# Substitutions in a minibinder against Bacillota acylphosphatase

The target was acylphosphatase from Bacillota: MMERYLIKVLGRVQGVGFRYFAQSLAGTYSITGTVKNCEDATVRIEAQGEEKNLNKFLAEIRKGNRFVKVEDIVAKKIPTADNEKSFKIVY

The starting minibinder was: MVLEIKEEERNGKVTQIVTILPRDAKSPDDVVILVVSYDPNDPEELKKFTNYEHIQDYVEKLWDEFEKNQ

Structure prediction before any mutation:
């Protein structure tokens, strides 16, 4: 029921408020984890929550907003973390 | 090999969640999930995202990039 994904987001996603956009959506869908800008211009997310909510989170991230232009998302399942309570921006 | 496709339409776009087993997978659990959106009224996008061989090749390319950043 609880699952964790390692997610790579491609597109116009750095310098456009993406990490705050992701953090807001994580709050909406009760997702914990991290979001980080990567040196290859992608964003890395670790997201943990109920499978139904994770699917909604991924769909909303893919949709983007006026400034965030997501081209592709790839993800794979990774082991869950114990006692994670927040969705943090990591530098 | 494409194992599963889930589709949902919102705001005139189709969002696909595609589960793919890469050709070089070592186990059946070695799947990758691709999330794409396309405009079903754009013939070029429709052709691209209904071609499963193209989707497979694309996901394997993205998967290789994903491994480099682990």
């Amino acid at each position: 029921m609880m699952e964790r994904y390692l997610i790579k987001v491609l597109g116009r996603v750095q310098g456009v408020g993406f990490r705050y956009f992701a953090q807001s959506l994580a709050g909406t869908y009760s997702i914990t984890g991290t979001v980080k800008n990567c040196e290859d211009a992608t964003v890395r997310i670790e997201a943990q929550g109920e499978e139904k909510n994770l699917n909604k989170f991924l769909a909303e991230i893919r949709k983007g907003n006026r400034f965030v232009k997501v081209e592709d998302i790839v993800a794979k399942k990774i082991p869950t973390a114990d006692n994670e309570k927040s969705f943090k921006i990591v530098y | 090999m494409v194992l599963e496709i889930k589709e949902e339409e919102r705001n005139g776009k189709v969002t696909q969640i595609v589960t793919i087993l890469p050709r070089d997978a070592k186990s059946p659990d070695d799947v990758v999930i691709l999330v794409v959106s396309y405009d079903p009224n754009d013939p070029e996008e429709l052709k691209k995202f209904t071609n499963y061989e193209h989707i497979q090749d694309y996901v394997e390319k993205l998967w290789d990039e994903f491994e480099k950043n682990q």

All structures and outcomes here came from computational prediction, and none was measured in an experiment.

## The binder's first strand and its helices

As a result of R10E, predicted affinity held about level. On the binder's first strand, R10 had placed a positive charge near target K63. Glutamate formed a salt bridge with that lysine but also lay near the negative target E60, so attraction and repulsion may have offset each other. The starting design remained the incumbent, the best design so far and the parent of the next mutant.

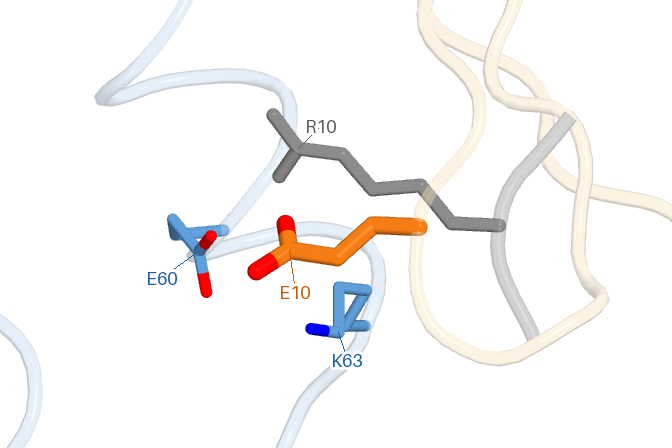
R10E beside target E60 and K63, with the old side chain in gray, the new one in orange and target residues in blue. The close-ups each come from a single predicted structure, whose polar contacts are dashed; the text goes by what most predictions agree on, which may be fewer bonds.

There was reason to expect that Y52P made binding neither stronger nor weaker. Neither tyrosine nor proline kept a steady contact with the target from this position in the binder's second helix. Proline often disturbs helices, but no cost was apparent here, and the incumbent stayed.

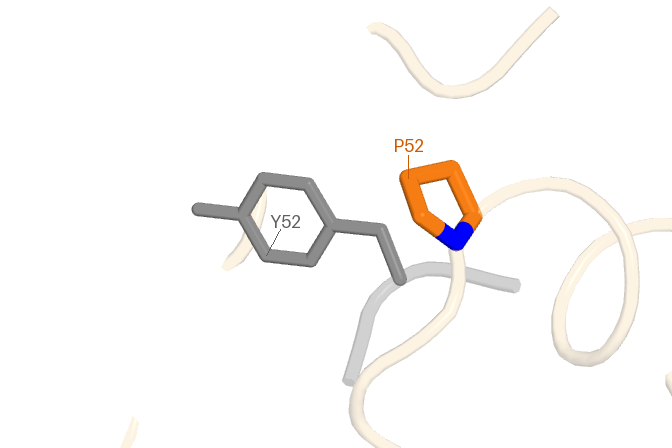
Y52P, with no target residue near enough to be drawn.

For the mutant combining V31L, L62R and F66Q, the modelled strength of binding shrank. In the binder's second helix, L62 had rested on target V74 and F66 on target L6, I7, K8 and V74, while loop residue V31 only grazed target K76. The mutant could not be placed reliably on the target and was dropped. Putting polar side chains against a largely nonpolar patch was a plausible cause, though no substitution was tested alone.

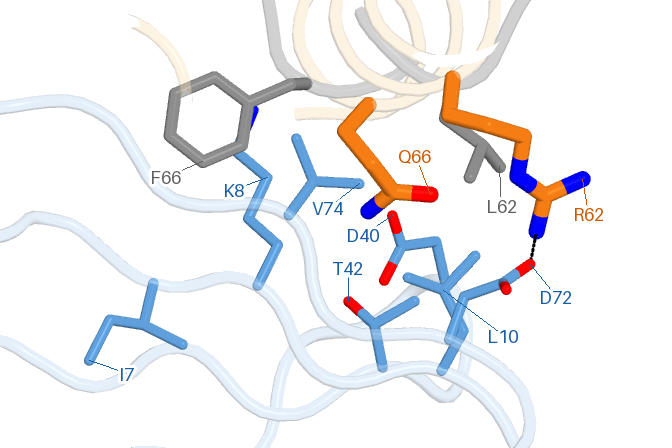
F66Q and L62R with target I7, K8, L10, D40, T42, D72 and V74.

## Around target R62 and K63

Against the incumbent, S37Q gave stronger predicted binding. On the binder's third strand, serine had scarcely reached target R62, whereas the longer glutamine lay against it. Elsewhere, binder T15 met target A59, binder I17 met target N55 and binder D30 paired with target K76, while binder N69 lost its hydrogen bond to target D40. The benefit may therefore have involved a wider adjustment of the interface. S37Q was carried forward.

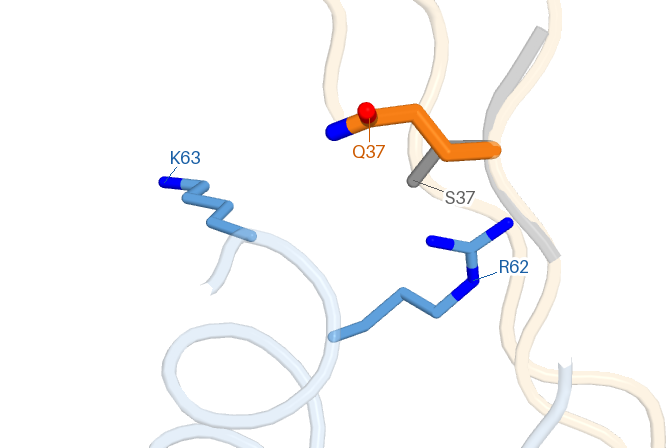
S37Q beside target R62 and K63.

After V35D and N69K, the binder was predicted to bind more loosely. Binder V35 had nestled against target L58, R62 and I73, with backbone hydrogen bonds to R62 and I73, whereas binder N69 only brushed target D40. No dependable bound arrangement emerged for the mutant, and it was set aside. The cost of burying a charge at position 35 seemed the likelier cause, although the pair was not separated.

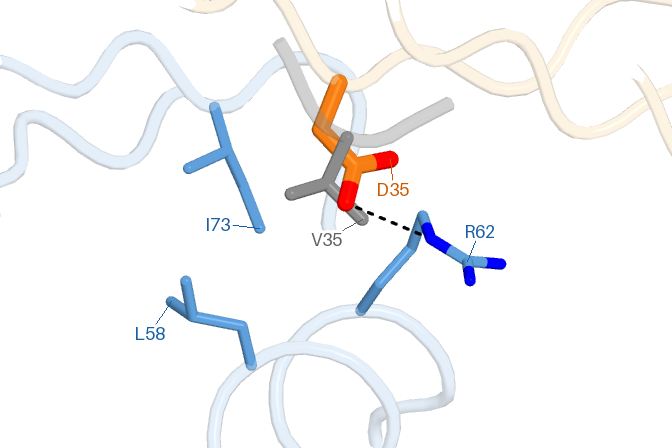
V35D among target L58, R62 and I73.

R10E, now made alongside Q37, was computed to stabilize binding and joined the incumbent. A salt bridge again replaced the like-charge encounter with target K63, this time without a close approach to target E60. That difference may explain why a substitution that had been neutral in one background helped in another.

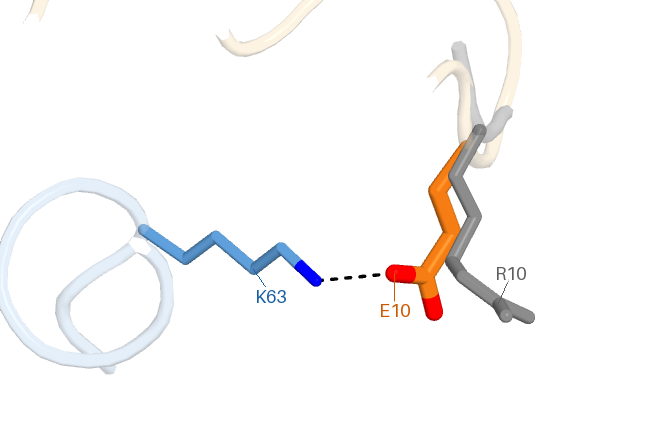
R10E beside target K63.

## Along the binder's sheet and its neighbours

As a result of E7S and V59G, predicted affinity increased greatly, and both were kept. Binder position 7, on the first strand, had no lasting target contact before or after. In the second helix, G59 just reached target V74, where valine had made no steady contact, and binder V35 lost its backbone hydrogen bond to target R62. These contacts did not explain so large a gain, and neither substitution could be credited alone.

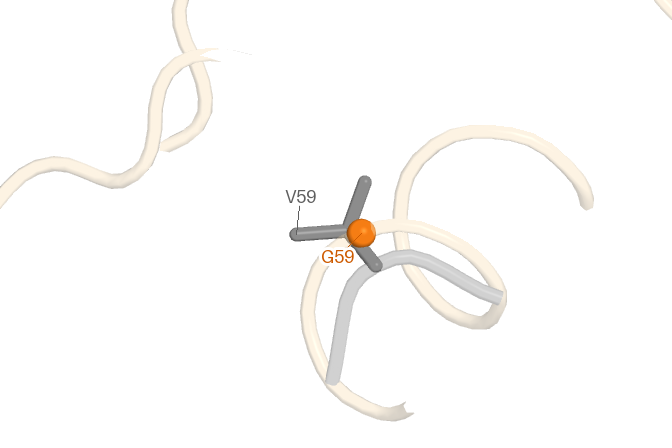
V59G, with no target residue close enough to appear.

V31P could be expected to leave binding neither stronger nor weaker. In this binder loop, valine had lightly touched target A75, K76 and K77, and proline skimmed only K76. Binder L34 gained contact with target V74 and binder V35 regained its hydrogen bond to target R62, but binder W63 came away from target L6 and A75. These changes may have balanced, and the incumbent kept V31.

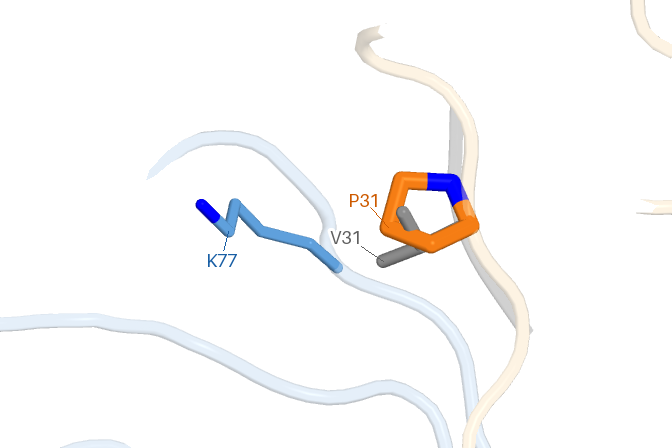
V31P near target K77.

For the I17T and Q37L mutant, the computed strength of binding shrank sharply. On the binder's second strand, I17 had leaned on target N55, a contact the smaller threonine did not maintain. Binder L37 still lay against target R62, though without glutamine's polar amide. Binder E8 also lost its salt bridge with target K63 and its proximity to target E60. This mutant alone could not apportion the loss, and neither substitution was retained.

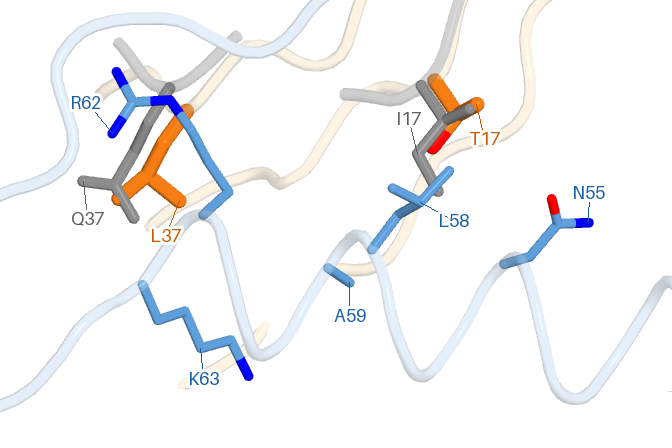
Q37L and I17T with target N55, L58, A59, R62 and K63.

I33L and the incumbent were about equivalent in predicted binding. On the binder's third strand, leucine preserved the contact with target Y5 and the backbone hydrogen bond with target A75, but no longer packed against A75. A salt bridge also appeared between binder K6 and target E51. The site seemed to accept either aliphatic shape, and I33 stayed.

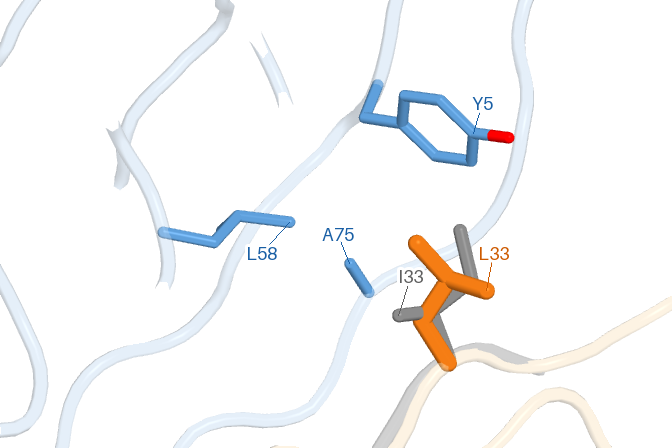
I33L with target Y5, L58 and A75.

## Charged residues at the rim

After D30W, the binder was expected to hold the target more loosely. Binder D30, in a loop, had formed a salt bridge with target K76, while tryptophan found no steady partner. Binder Y58 also stopped packing against target D72. Bulk apparently could not replace a complementary charge, so D30 was retained.

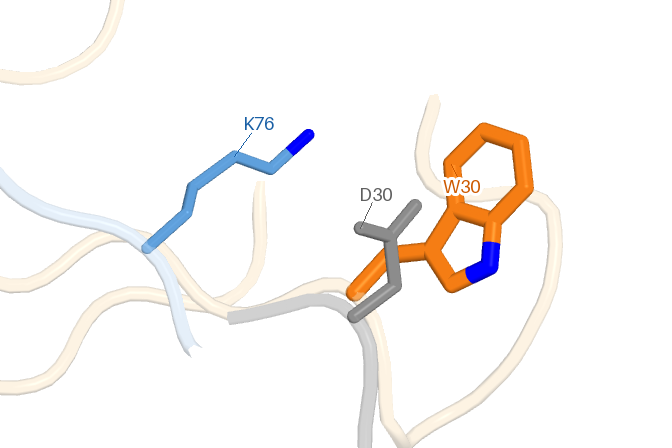
D30W beside target K76.

For F49Y, I55L and Y58R together, the computed verdict was more stable binding, and this mutant became the incumbent. Binder positions 49 and 55, in the first and second helices, had no persistent target contact in either form. Binder Y58 had touched and hydrogen-bonded to target D72, and arginine formed a salt bridge there instead. That charge pairing was the most direct explanation, but the other substitutions could have contributed through the binder's own fold.

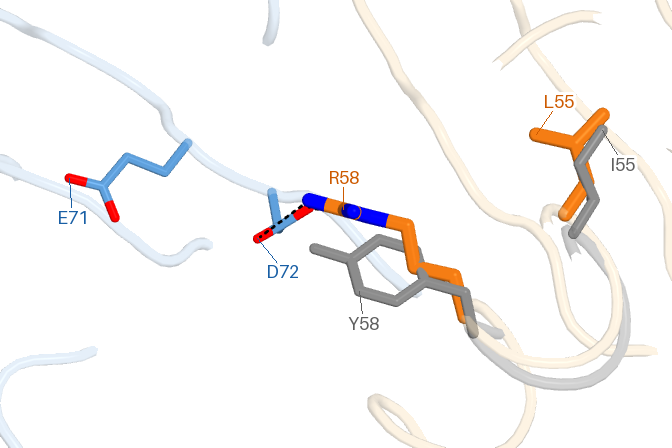
Y58R and I55L with target E71 and D72.

With K6R, modelled affinity held. Lysine and arginine, both long and positive, made only glancing contact with target N55 from the binder's first strand. Little changed at the interface, and the incumbent kept K6.

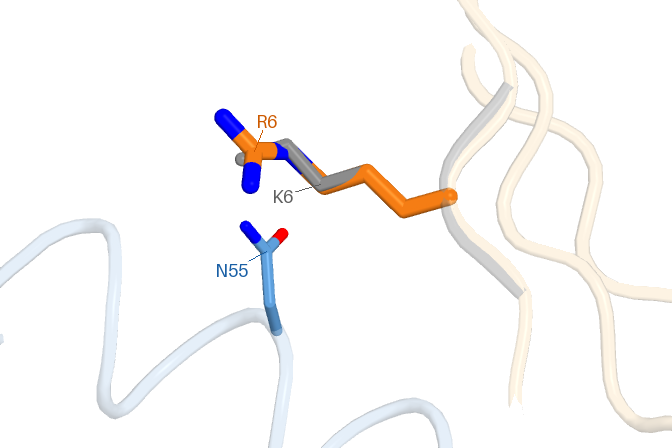
K6R near target N55.

## The nonpolar centre and its borders

There was reason to expect that V35I with R58M made binding weaker. Binder I35 kept valine's contacts with target L58, R62 and I73 and added a backbone hydrogen bond to R62. The uncharged binder M58, however, gave up the salt bridge and hardly met target D72. This pointed to position 58, although crowding by the larger isoleucine could not be excluded. The pair was discarded.

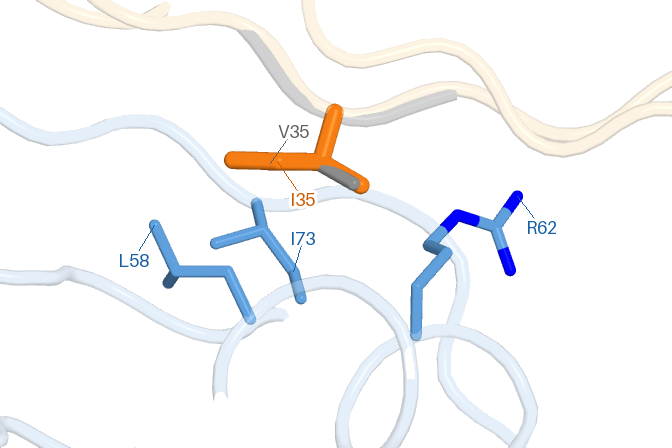
V35I among target L58, R62 and I73.

For the V35Q and L62H mutant, the predicted strength of binding fell steeply. Binder Q35 stayed paired with target I73 but lost contact with target L58 and R62. Binder H62 kept leucine's contacts with target D72 and V74, reached target L10, and added hydrogen bonds to target K8 and D72. Among other shifts, binder E8 lost its salt bridge to target K63. The new hydrogen bonds may not have repaid the cost of removing polar groups from water, and the incumbent stood.

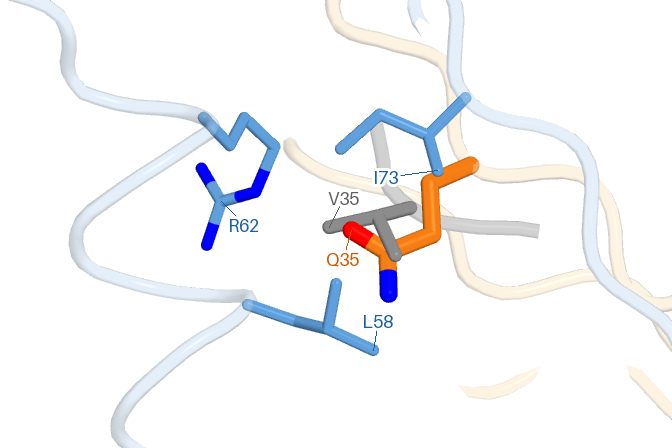
V35Q with target L58, R62 and I73.

Compared with the incumbent, Q37W with W63D was weaker in modelled binding and was not kept. Binder W37 lay against target R62 and K63. In the second helix, binder W63 had covered target L6, V74, A75 and K76, whereas aspartate offered only a salt bridge to K76. Binder F66 gained contact with target V74 and K76, while binder E8 and T15 lost their links to target K63 and R62, respectively. Losing the broad aromatic surface at position 63 was a plausible cause, but was not isolated.

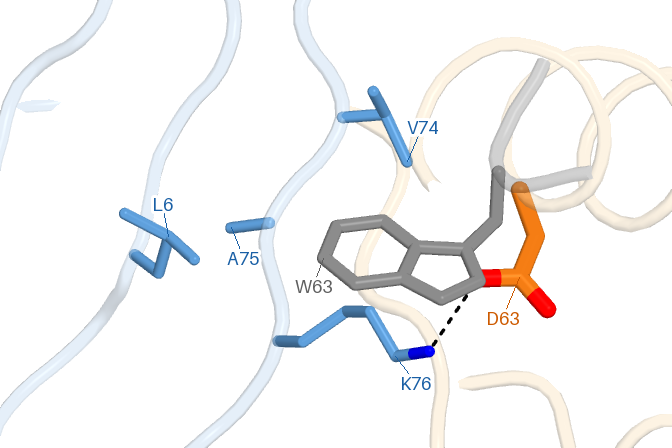
W63D with target L6, V74, A75 and K76.

After V35Y, the binder was predicted to bind far more loosely. Tyrosine kept the backbone pairing with target I73 and touched target L58 and I73, but lost target R62. Binder E8 parted from target K63, while binder N69 gained contact with target D40. The ring was probably too large for valine's place and shifted the binder, so V35 remained.

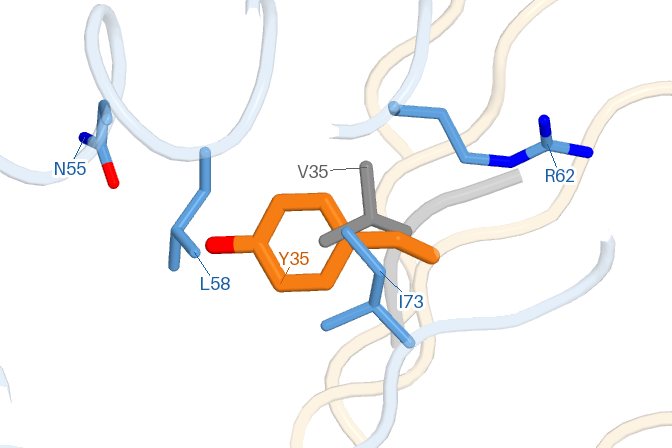
V35Y among target N55, L58, R62 and I73.

I17T on its own was computed to destabilize binding and was rejected. The contact with target N55 disappeared again, suggesting that isoleucine's reach mattered. The loss was smaller than with I17T and Q37L together, hinting that Q37L had carried its own cost, though the incumbent had changed in between.

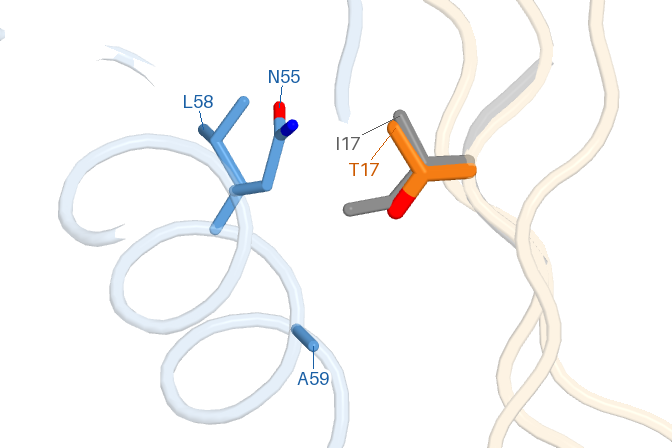
I17T with target N55, L58 and A59.

As a result of V32W, predicted affinity decreased. On the binder's third strand, valine had sat against target K76, whereas tryptophan merely brushed target A75. Binder D30 lost its salt bridge with target K76, and binder W63 lost contact with target L6. The bulky ring seemed to unsettle its neighbours, and the incumbent was unchanged.

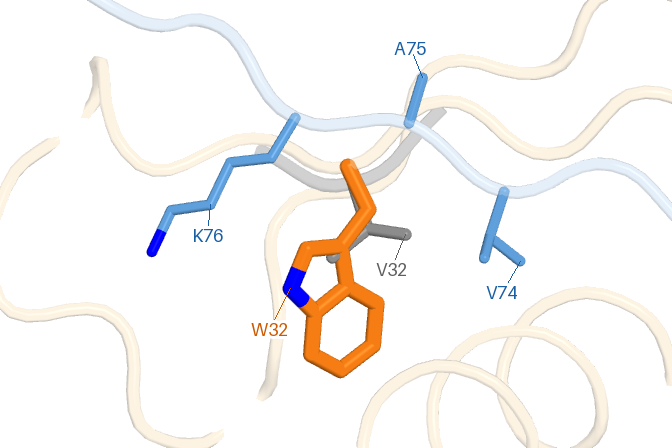
V32W beside target V74, A75 and K76.

## The interface as a whole

The best design overall carried E7S, R10E, S37Q, F49Y, I55L, Y58R and V59G. It was predicted to bind far better than the start, through a confidently modelled interface.

Its sequence was: MVLEIKSEEENGKVTQIVTILPRDAKSPDDVVILVVQYDPNDPEELKKYTNYEHLQDRGEKLWDEFEKNQ

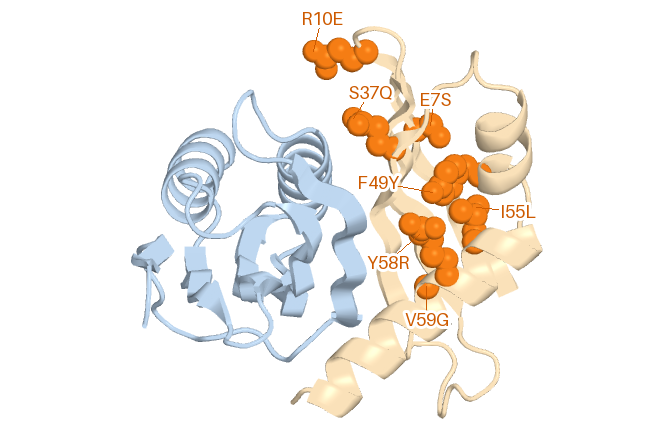
The whole final complex, with the target in pale blue, the binder in pale orange and the side chains that differ from the start as orange spheres.

The predictions favored a binder strand that paired backbone to backbone with the target, joining binder I33 to target A75 and binder V35 to target I73. Position 33 accepted isoleucine or leucine, while position 35 did best with the small, nonpolar valine. Alongside this strand, binder L62, W63 and F66 laid aliphatic and aromatic side chains over the surface around target L6, K8 and V74. On the other side, binder T15, I17 and Q37 met the target helix at N55, A59 and R62, with isoleucine preferred to threonine at 17 and glutamine to serine at 37.

At the rim, the favored design offered complementary charges: binder D30 for target K76, binder R58 for target D72, and binder E8 and E10 for target K63. Those glutamates also lay near target E60, and the benefit of E10 depended on the background. Binder S7 and G59 were strongly favored as a pair, for reasons the contacts left open.

The predictions argued against large rings at binder positions 30, 32 and 35. Less directly, since the evidence came from combined substitutions, they also argued against removing the positive charge at binder position 58 and against polar or charged replacements at positions 35, 62, 63 and 66.